A nanobody against succinate dehydrogenase assembly factor 2

The surface this nanobody covers is a patch of helices and adjoining loops on succinate dehydrogenase assembly factor 2 from Thermomonas sp., where exposed hydrophobic side chains lie among charged ones. All the structures and outcomes here are computed predictions, untested by experiment.

Target sequence: MNEEQIELNKLRWRCRRGMLELDVLLARWLERRWRQSPMPQRAVFLRLLDCEDDRLWRWLSGLDRPDDPEFVALVDEIRNLPVRA

Starting nanobody: QVQLVESGGGLVQAGDSLRLSCAASGRSSSFNVDGWFRQALGKEREFVAVILFRLGVTYYTDSVKGRFTISRDNAKNTVYLQMNSLKPEDTAVYYCARGDAGRIRRDFKPSQFDYWGQGTQVTVSS

Folding the sequences together gives this model.
């Protein structure tokens, strides 16, 4: 397994928060956007994963918005990711 | 404020198909998570299938994968369970349930769901 695959596997584990819909939202962005994201956006995603689950859920469900403009942009992208089927 | 009514149960033979319906009335939300549970005589209620409304993602217990399909009709506020290749082990009372996405965990315990139907009996004879 190469370094990129090891990193992705670790990130997949970090996306599993225990709240099902939150897990799906985070994992979908990781699988569809991480490889093509520039390093600054990847860094924002890593910071987002460090946030508490209740806060992440409020943002990703649209019940609240983050104060950090970088989080606003990324949360909007995750929320608006198109359904593939 | 939400009412769920199951229908479509009955007595069938092994190998047959059945389609269960769960009609919902009352308030609806894109954060709804609907599921089918079943309870066999002398056993605890167990997860069968779940659907996340907003994301359209489905989950199944291992013993029904490939045989059962959960789906929904948003216009009718109805969730279905298509049960193919039925086995005597599928005999149970089937319940539909609705919960909120913010409370649903991967293990799909019944305590995570807020609203329940009264159940419909499915009996599969050999």
């Amino acid at each position: 397994m190469n370094e990129e695959q090891i990193e992705l596997n670790k990130l997949r584990w970090r996306c599993r928060r225990g709240m099902l819909e939150l897990d799906v939202l985070l994992a979908r962005w990781l699988e569809r956007r991480w490889r093509q994201s520039p390093m600054p956006q990847r860094a924002v995603f890593l910071r987002l994963l460090d946030c508490e689950d209740d806060r992440l859920w409020r943002w990703l469900s649209g019940l609240d918005r983050p104060d950090d403009p970088e989080f606003v942009a990324l949360v909007d992208e995750i929320r608006n990711l198109p359904v593939r089927a | 404020q939400v009412q769920l009514v199951e229908s479509g149960g009955g007595l069938v033979q092994a190998g047959d198909s059945l389609r269960l319906s769960c009609a919902a009335s009352g308030r609806s939300s894109s954060f709804n998570v609907d599921g089918w549970f079943r309870q066999a005589l002398g056993k605890e209620r167990e997860f069968v299938a779940v659907i996340l409304f907003r994301l359209g993602v489905t989950y199944y217990t291992d013993s029904v994968k490939g045989r059962f399909t959960i789906s929904r009709d948003n216009a009718k506020n109805t969730v279905y369970l298509q049960m193919n290749s039925l086995k005597p082990e599928d005999t149970a009372v089937y319940y539909c349930a609705r919960g909120d996405a913010g409370r649903i965990r991967r293990d799909f315990k019944p305590s995570q769901f807020d609203y329940w139907g009264q159940g419909t009996q499915v009996t599969v004879s050999s």

Residues are numbered sequentially along each chain, without an antibody numbering scheme. Every swap is in the binder, in one of its three binding loops, CDR1 to CDR3. Each variant is built on the reference, the best design so far, and compared with it.

1. In CDR3, R105 hydrogen-bonds to the backbone of target G18. What does R105→L do to binding? Predicted binding weakens. Leucine only brushes target G18, M19 and L20, while binder L52 gains contact with target E21, and binder R106 with target D23. These gains apparently do not repay a hydrogen bond that leucine's side chain cannot make.

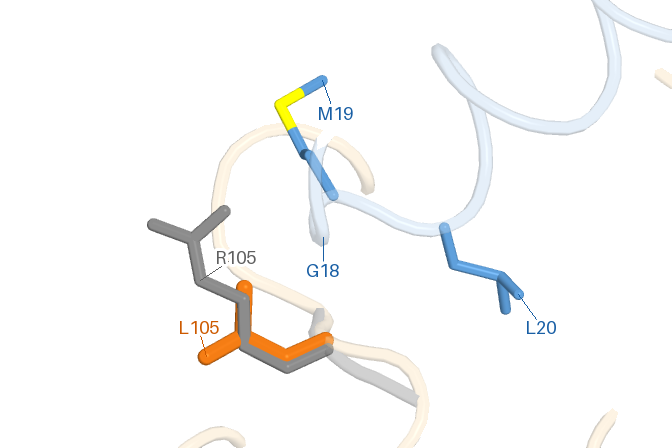
R105→L beside target G18, M19 and L20, with the old side chain gray, the new one orange and target residues blue. Each close-up shows one of several predicted models, with close polar atoms joined by dashes; the text follows the consensus of the predictions, so the two can differ.

2. R54 in CDR2 forms a salt bridge with target E21 and lies near the like charge of target R79. Is R54→N worth pursuing? No, it is predicted to bind far worse, and the complex cannot be modelled reliably. Asparagine is short and neutral, so the lost reach or charge beside E21 is a likely cause.

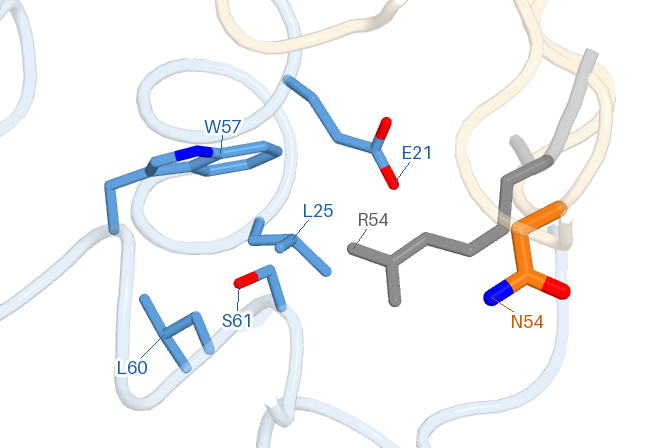
R54→N with target E21, L25, W57 and S61.

3. I104 in CDR3 rests against target L20, and their backbones share a hydrogen bond. Would you call I104→P better, worse or a tie? Far worse, by prediction, with no dependable binding arrangement. Proline lacks a backbone NH and restricts the chain's shape, which probably disrupts the close fit with L20.

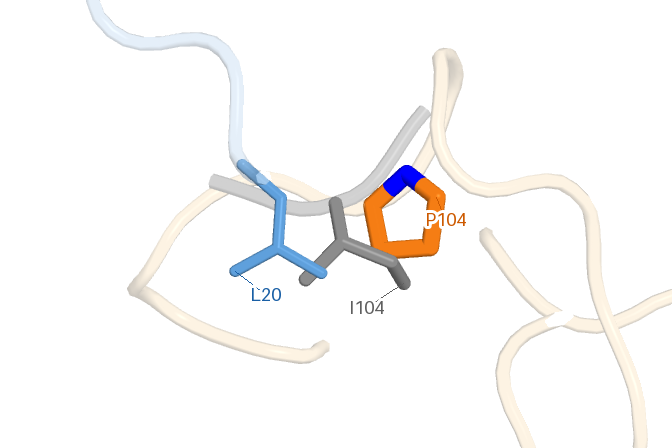
I104→P beside target L20.

4. G99 in CDR3 has no steady contact with the target. What happens if we go with G99→K? Predicted binding gets much weaker, and the binder's placement becomes uncertain. Contacts do not explain this, but the loop may need glycine's small size or backbone freedom here.

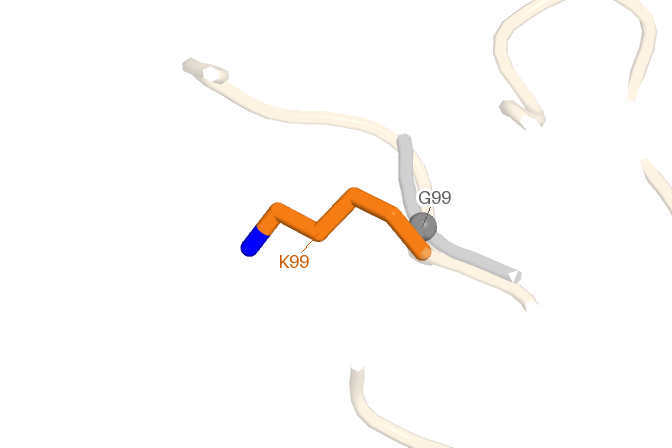
G99→K, with no target residue close enough to draw.

5. Return to R105 and its hydrogen bond to target G18. Which binds more strongly, R105→D or the reference? The prediction favors the reference. Aspartate only grazes target G18 and L20. Like leucine, it is shorter than arginine and cannot donate that hydrogen bond, which may explain both setbacks.

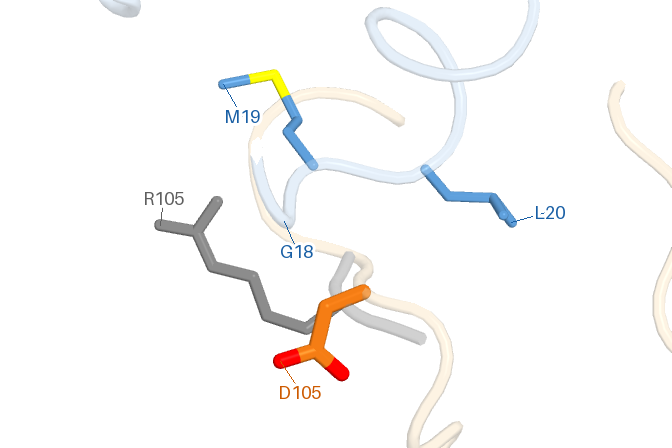
R105→D with target G18, M19 and L20.

6. G102 in CDR3 lies at the edge of contact with target M19 and W57. What consequence does G102→T have? Predicted binding becomes stronger, and this variant becomes the reference. Threonine sits against both residues, probably filling space that glycine leaves empty beside these hydrophobic side chains.

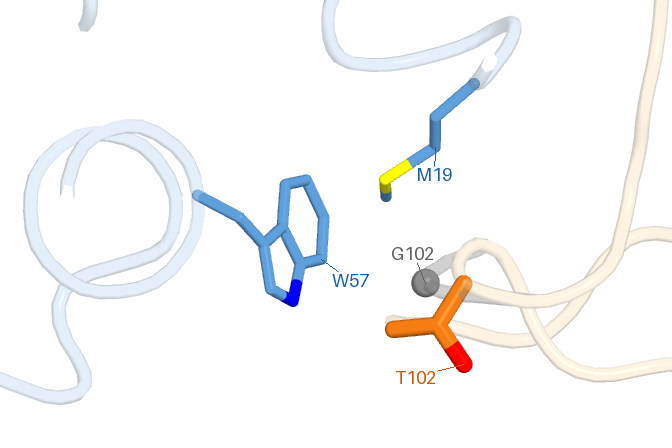
G102→T beside target M19 and W57.

7. F31 in CDR1 contacts target W57, S61 and L63; L55 in CDR2 covers target E21, V24 and L25; and R105 now simply leans on target G18. Is F31→S with L55→N and R105→H worth pursuing? No, predicted binding is far worse, and no reliable complex emerges. Making hydrophobic contact residues polar plausibly costs packing, though we cannot apportion blame among the swaps.

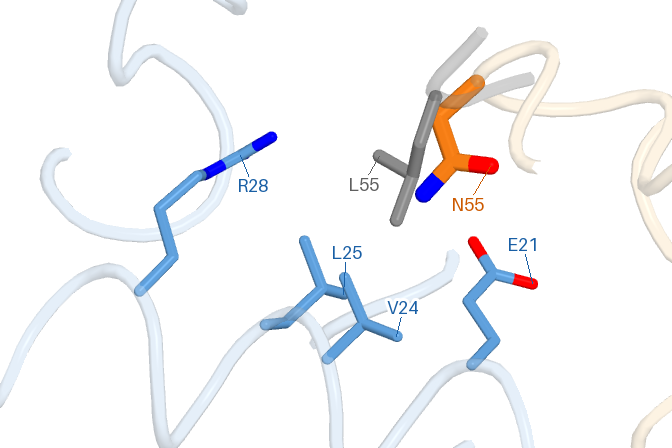
L55→N with target E21, V24, L25 and R28.

8. L55 covers target E21, V24 and L25, while in CDR3, R103 has no steady contact and F108 touches target L20. Is L55→V with R103→K and F108→L better, worse or a tie? Better, by prediction, and all three swaps enter the reference. V55 contacts target L25 and R28, K103 still has no steady partner, and L108 stays on L20. Binder residues 53, 54 and 55 now make hydrogen bonds involving backbone atoms with target E21, and binder L52 reaches target V24, although R54 loses its salt bridge. CDR2 may be seated more favorably, but no single swap can take the credit.

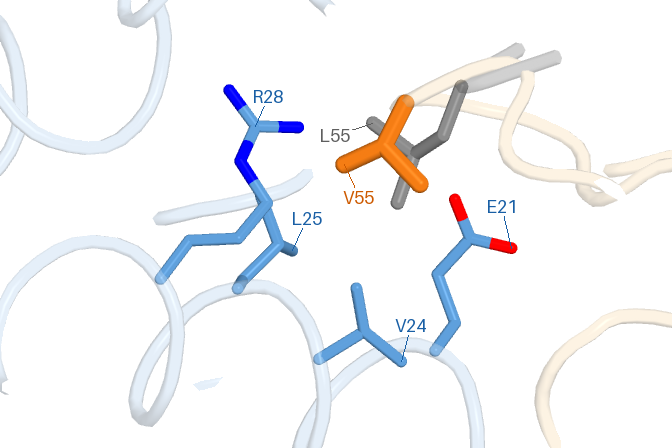
L55→V with target E21, V24, L25 and R28.

9. R54 now has a backbone hydrogen bond with target E21 and touches the like-charged target R79. What happens with R54→K? Predicted binding is roughly unchanged, so the reference stays. Lysine keeps the hydrogen bond and lies against both E21 and R79. Set beside the asparagine result, this suggests that a long, positive side chain is what suits the position.

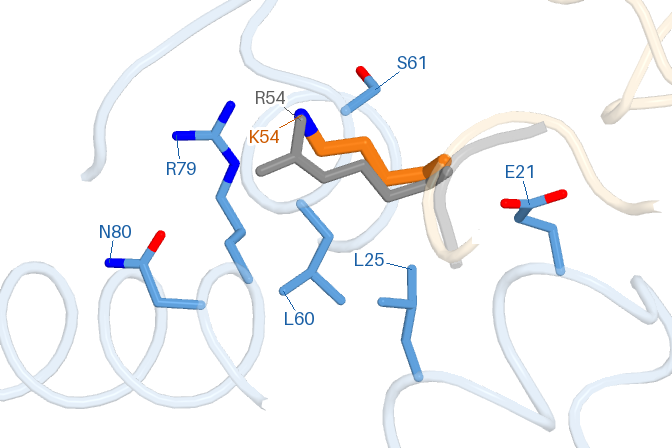
R54→K with target E21, L25, R79 and N80.

10. V33 in CDR1 grazes target E21, Y59 in CDR2 lies on target L20 and V24, and R105 now only brushes target G18 and L20. Which binds more strongly, the reference or V33→Y with Y59→V and R105→L? The reference, by a wide predicted margin. Y33 finds no steady partner, V59 keeps only L20, and L105 meets L20 through side chain and backbone. The binder shifts, and its CDR2 picks up target L25, S61 and L63 through new contacts, while its F31 leaves target W57, S61 and L63. That departure may be the main cost, though its cause is not isolated.

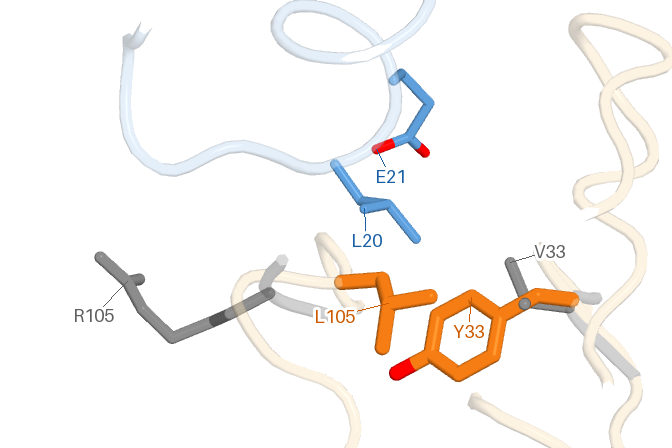
R105→L and V33→Y near target L20 and E21, with the reference superimposed on the variant's pose.

11. In CDR3, A101 touches target W57, and R105 skims target G18 and L20. R106 forms a salt bridge with target D23 and contacts target L20 and the like-charged R16. What consequence do A101→S, R105→H and R106→Y have together? Predicted binding becomes much weaker, with no trustworthy placement. Tyrosine cannot replace the charge pairing with D23, a plausible cause, though the other swaps may contribute.

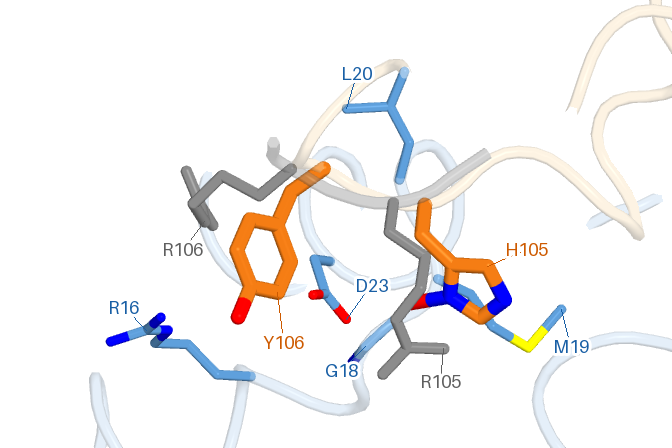
R106→Y and R105→H with target R16, G18, L20 and D23.

12. V33 grazes target E21, L52 in CDR2 contacts target L20, E21 and V24, and I104 holds L20 by side chain and backbone. Is V33→R with L52→W and I104→F worth pursuing? No, it is expected to bind far worse, and the complex is unresolved. Every swap adds bulk near the same target helix, so crowding is a reasonable guess.

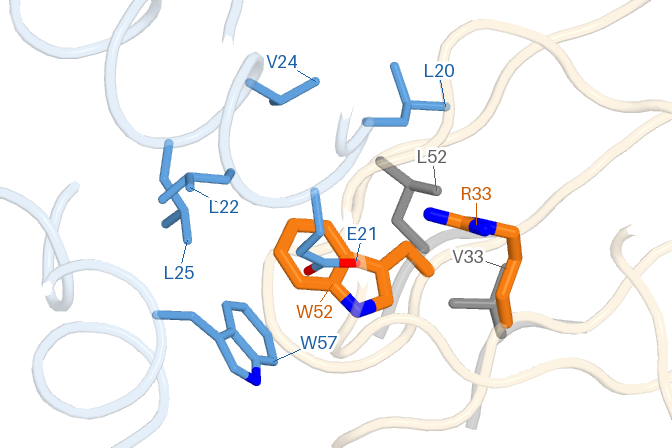
L52→W and V33→R near target L20, E21 and V24, with the variant superimposed on the reference's pose.

13. R106 pairs with target D23 and lies against target R16 and L20. Is R106→L alone better, worse or a tie? Far worse, by prediction, and the binder finds no convincing position. Leucine could suit L20 and removes the like charge near R16, so the decline suggests that the salt bridge matters more than either.

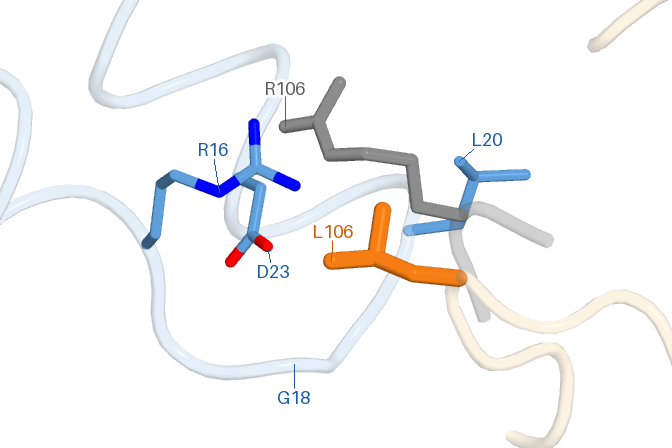
R106→L with target R16, G18, L20 and D23.

14. F53 in CDR2 contacts target E21 and W57 and has a backbone hydrogen bond with E21. I104 holds target L20, and R105 skims target G18 and L20. What happens with F53→L, I104→Q and R105→K? Predicted binding gets much weaker, leaving no reliable structure to inspect. Polar glutamine may be a poor partner for L20, but its effect cannot be separated from the others.

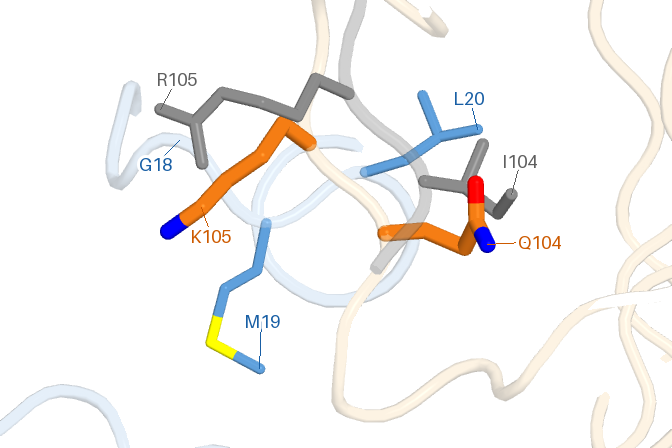
I104→Q and R105→K with target G18, M19 and L20.

15. Take I104 alone, with its side-chain contact and backbone hydrogen bond to target L20. Which binds more strongly, I104→M or the reference? The reference is predicted to be far stronger. Yet methionine keeps both interactions. Elsewhere, binder R54 regains its salt bridge with target E21, V55 touches E21, and R106 bonds to the backbone of target G18. Binder residues 53 and 54 lose their backbone bonds with E21, and L52 leaves target V24. These exchanges do not explain so large a drop; perhaps isoleucine's branched shape steadies the loop.

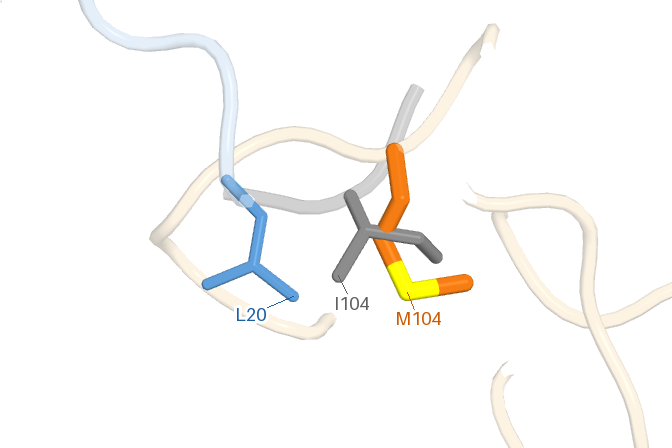
I104→M beside target L20.

16. F53 lies against target E21 and W57, with a backbone hydrogen bond to E21. What consequence does F53→Y have? Predicted binding becomes stronger, and the variant becomes the reference. Tyrosine itself makes no steady target contact. Binder R54 trades its backbone bond with E21 for the salt bridge and stops touching target R79. Binder V55 gains contact with E21 and a backbone hydrogen bond with target R28, while L52 leaves target V24. The benefit seems indirect, although similar shifts accompany I104→M, so they are not a full explanation.

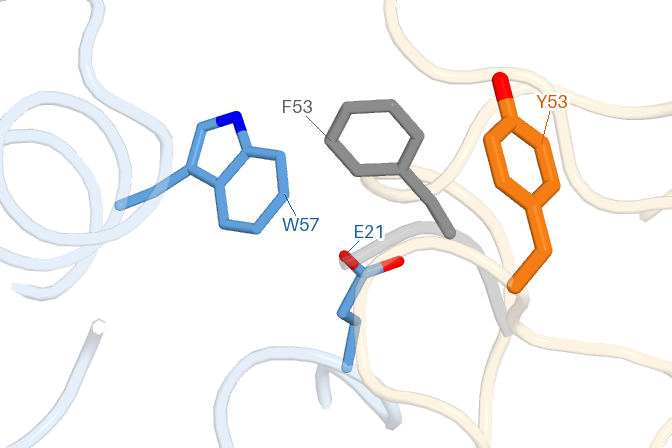
F53→Y with target E21 and W57.

17. V55 covers target E21, V24 and L25 and has a backbone hydrogen bond with target R28. Its CDR2 neighbor G56 grazes target V83, and I104 holds target L20. Is V55→N with G56→I and I104→S worth pursuing? No, predicted binding is far worse, with no credible docking. Polar replacements probably weaken hydrophobic contacts, and isoleucine may strain the loop at 56, but none of these effects is isolated.

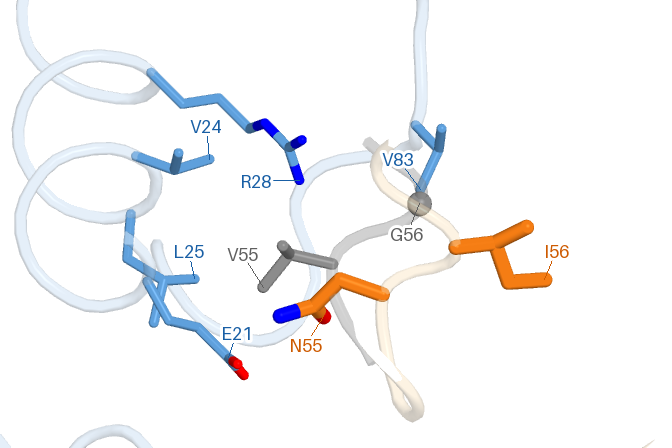
V55→N and G56→I near target E21, V24, L25, R28 and V83, with the variant superimposed on the reference's pose.

18. R106 still pairs with target D23 and touches target R16 and L20. Is R106→T better, worse or a tie? Far worse, by prediction. Threonine contacts target G18 and L20 and bonds backbone to backbone with G18, while binder R105 gains target M19 and L108 gains L20. The salt bridge is gone, however, as it must be with leucine or tyrosine, and the new contacts apparently cannot replace it.

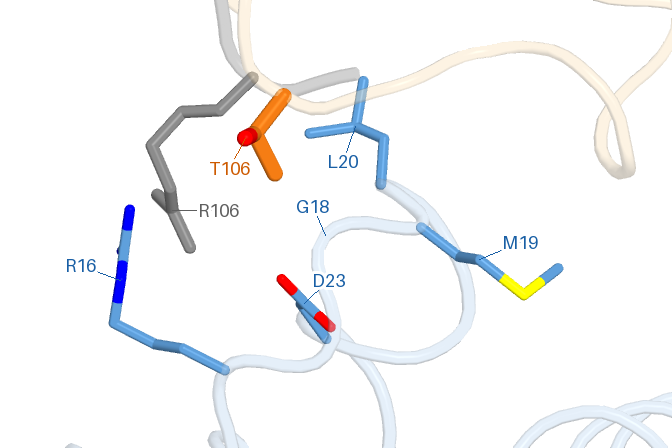
R106→T with target R16, G18, M19, L20 and D23.

The best design is variant 16, which carries F53→Y, L55→V, G102→T, R103→K and F108→L. It is predicted to bind far better than the start, with a confidently modelled interface.

Final nanobody: QVQLVESGGGLVQAGDSLRLSCAASGRSSSFNVDGWFRQALGKEREFVAVILYRVGVTYYTDSVKGRFTISRDNAKNTVYLQMNSLKPEDTAVYYCARGDATKIRRDLKPSQFDYWGQGTQVTVSS

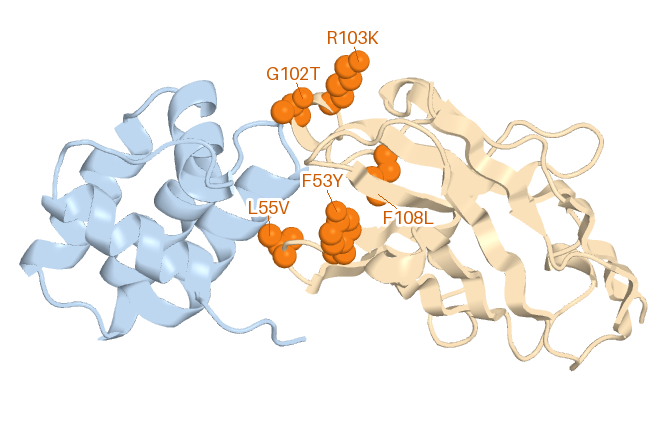
The final complex, with the target pale blue, the binder pale orange and side chains that differ from the start as orange spheres.

What does this target want from a binder? The predictions favor hydrophobic cover for target L20, V24 and L25, supplied by binder L52, V55, Y59 and I104. Position 104 appears to need isoleucine's shape as well as its backbone bond to L20, since even methionine fares poorly. Around target W57 and M19, binder F31, A101 and T102 provide the contacts, with threonine preferred to glycine at 102. The target's acidic residues favor long, positive partners: arginine at binder 106 for D23, and arginine or, in the one setting tried, lysine at 54 near E21. Tyrosine is preferred to phenylalanine at 53, despite making no steady contact.

The predictions argue against removing either positive charge, replacing R105 with leucine or aspartate, and putting lysine at 99 or proline at 104. Adding bulk at 33 and 52, or polarity at 31 and 55, also looks unfavorable, though that evidence comes only from combined swaps.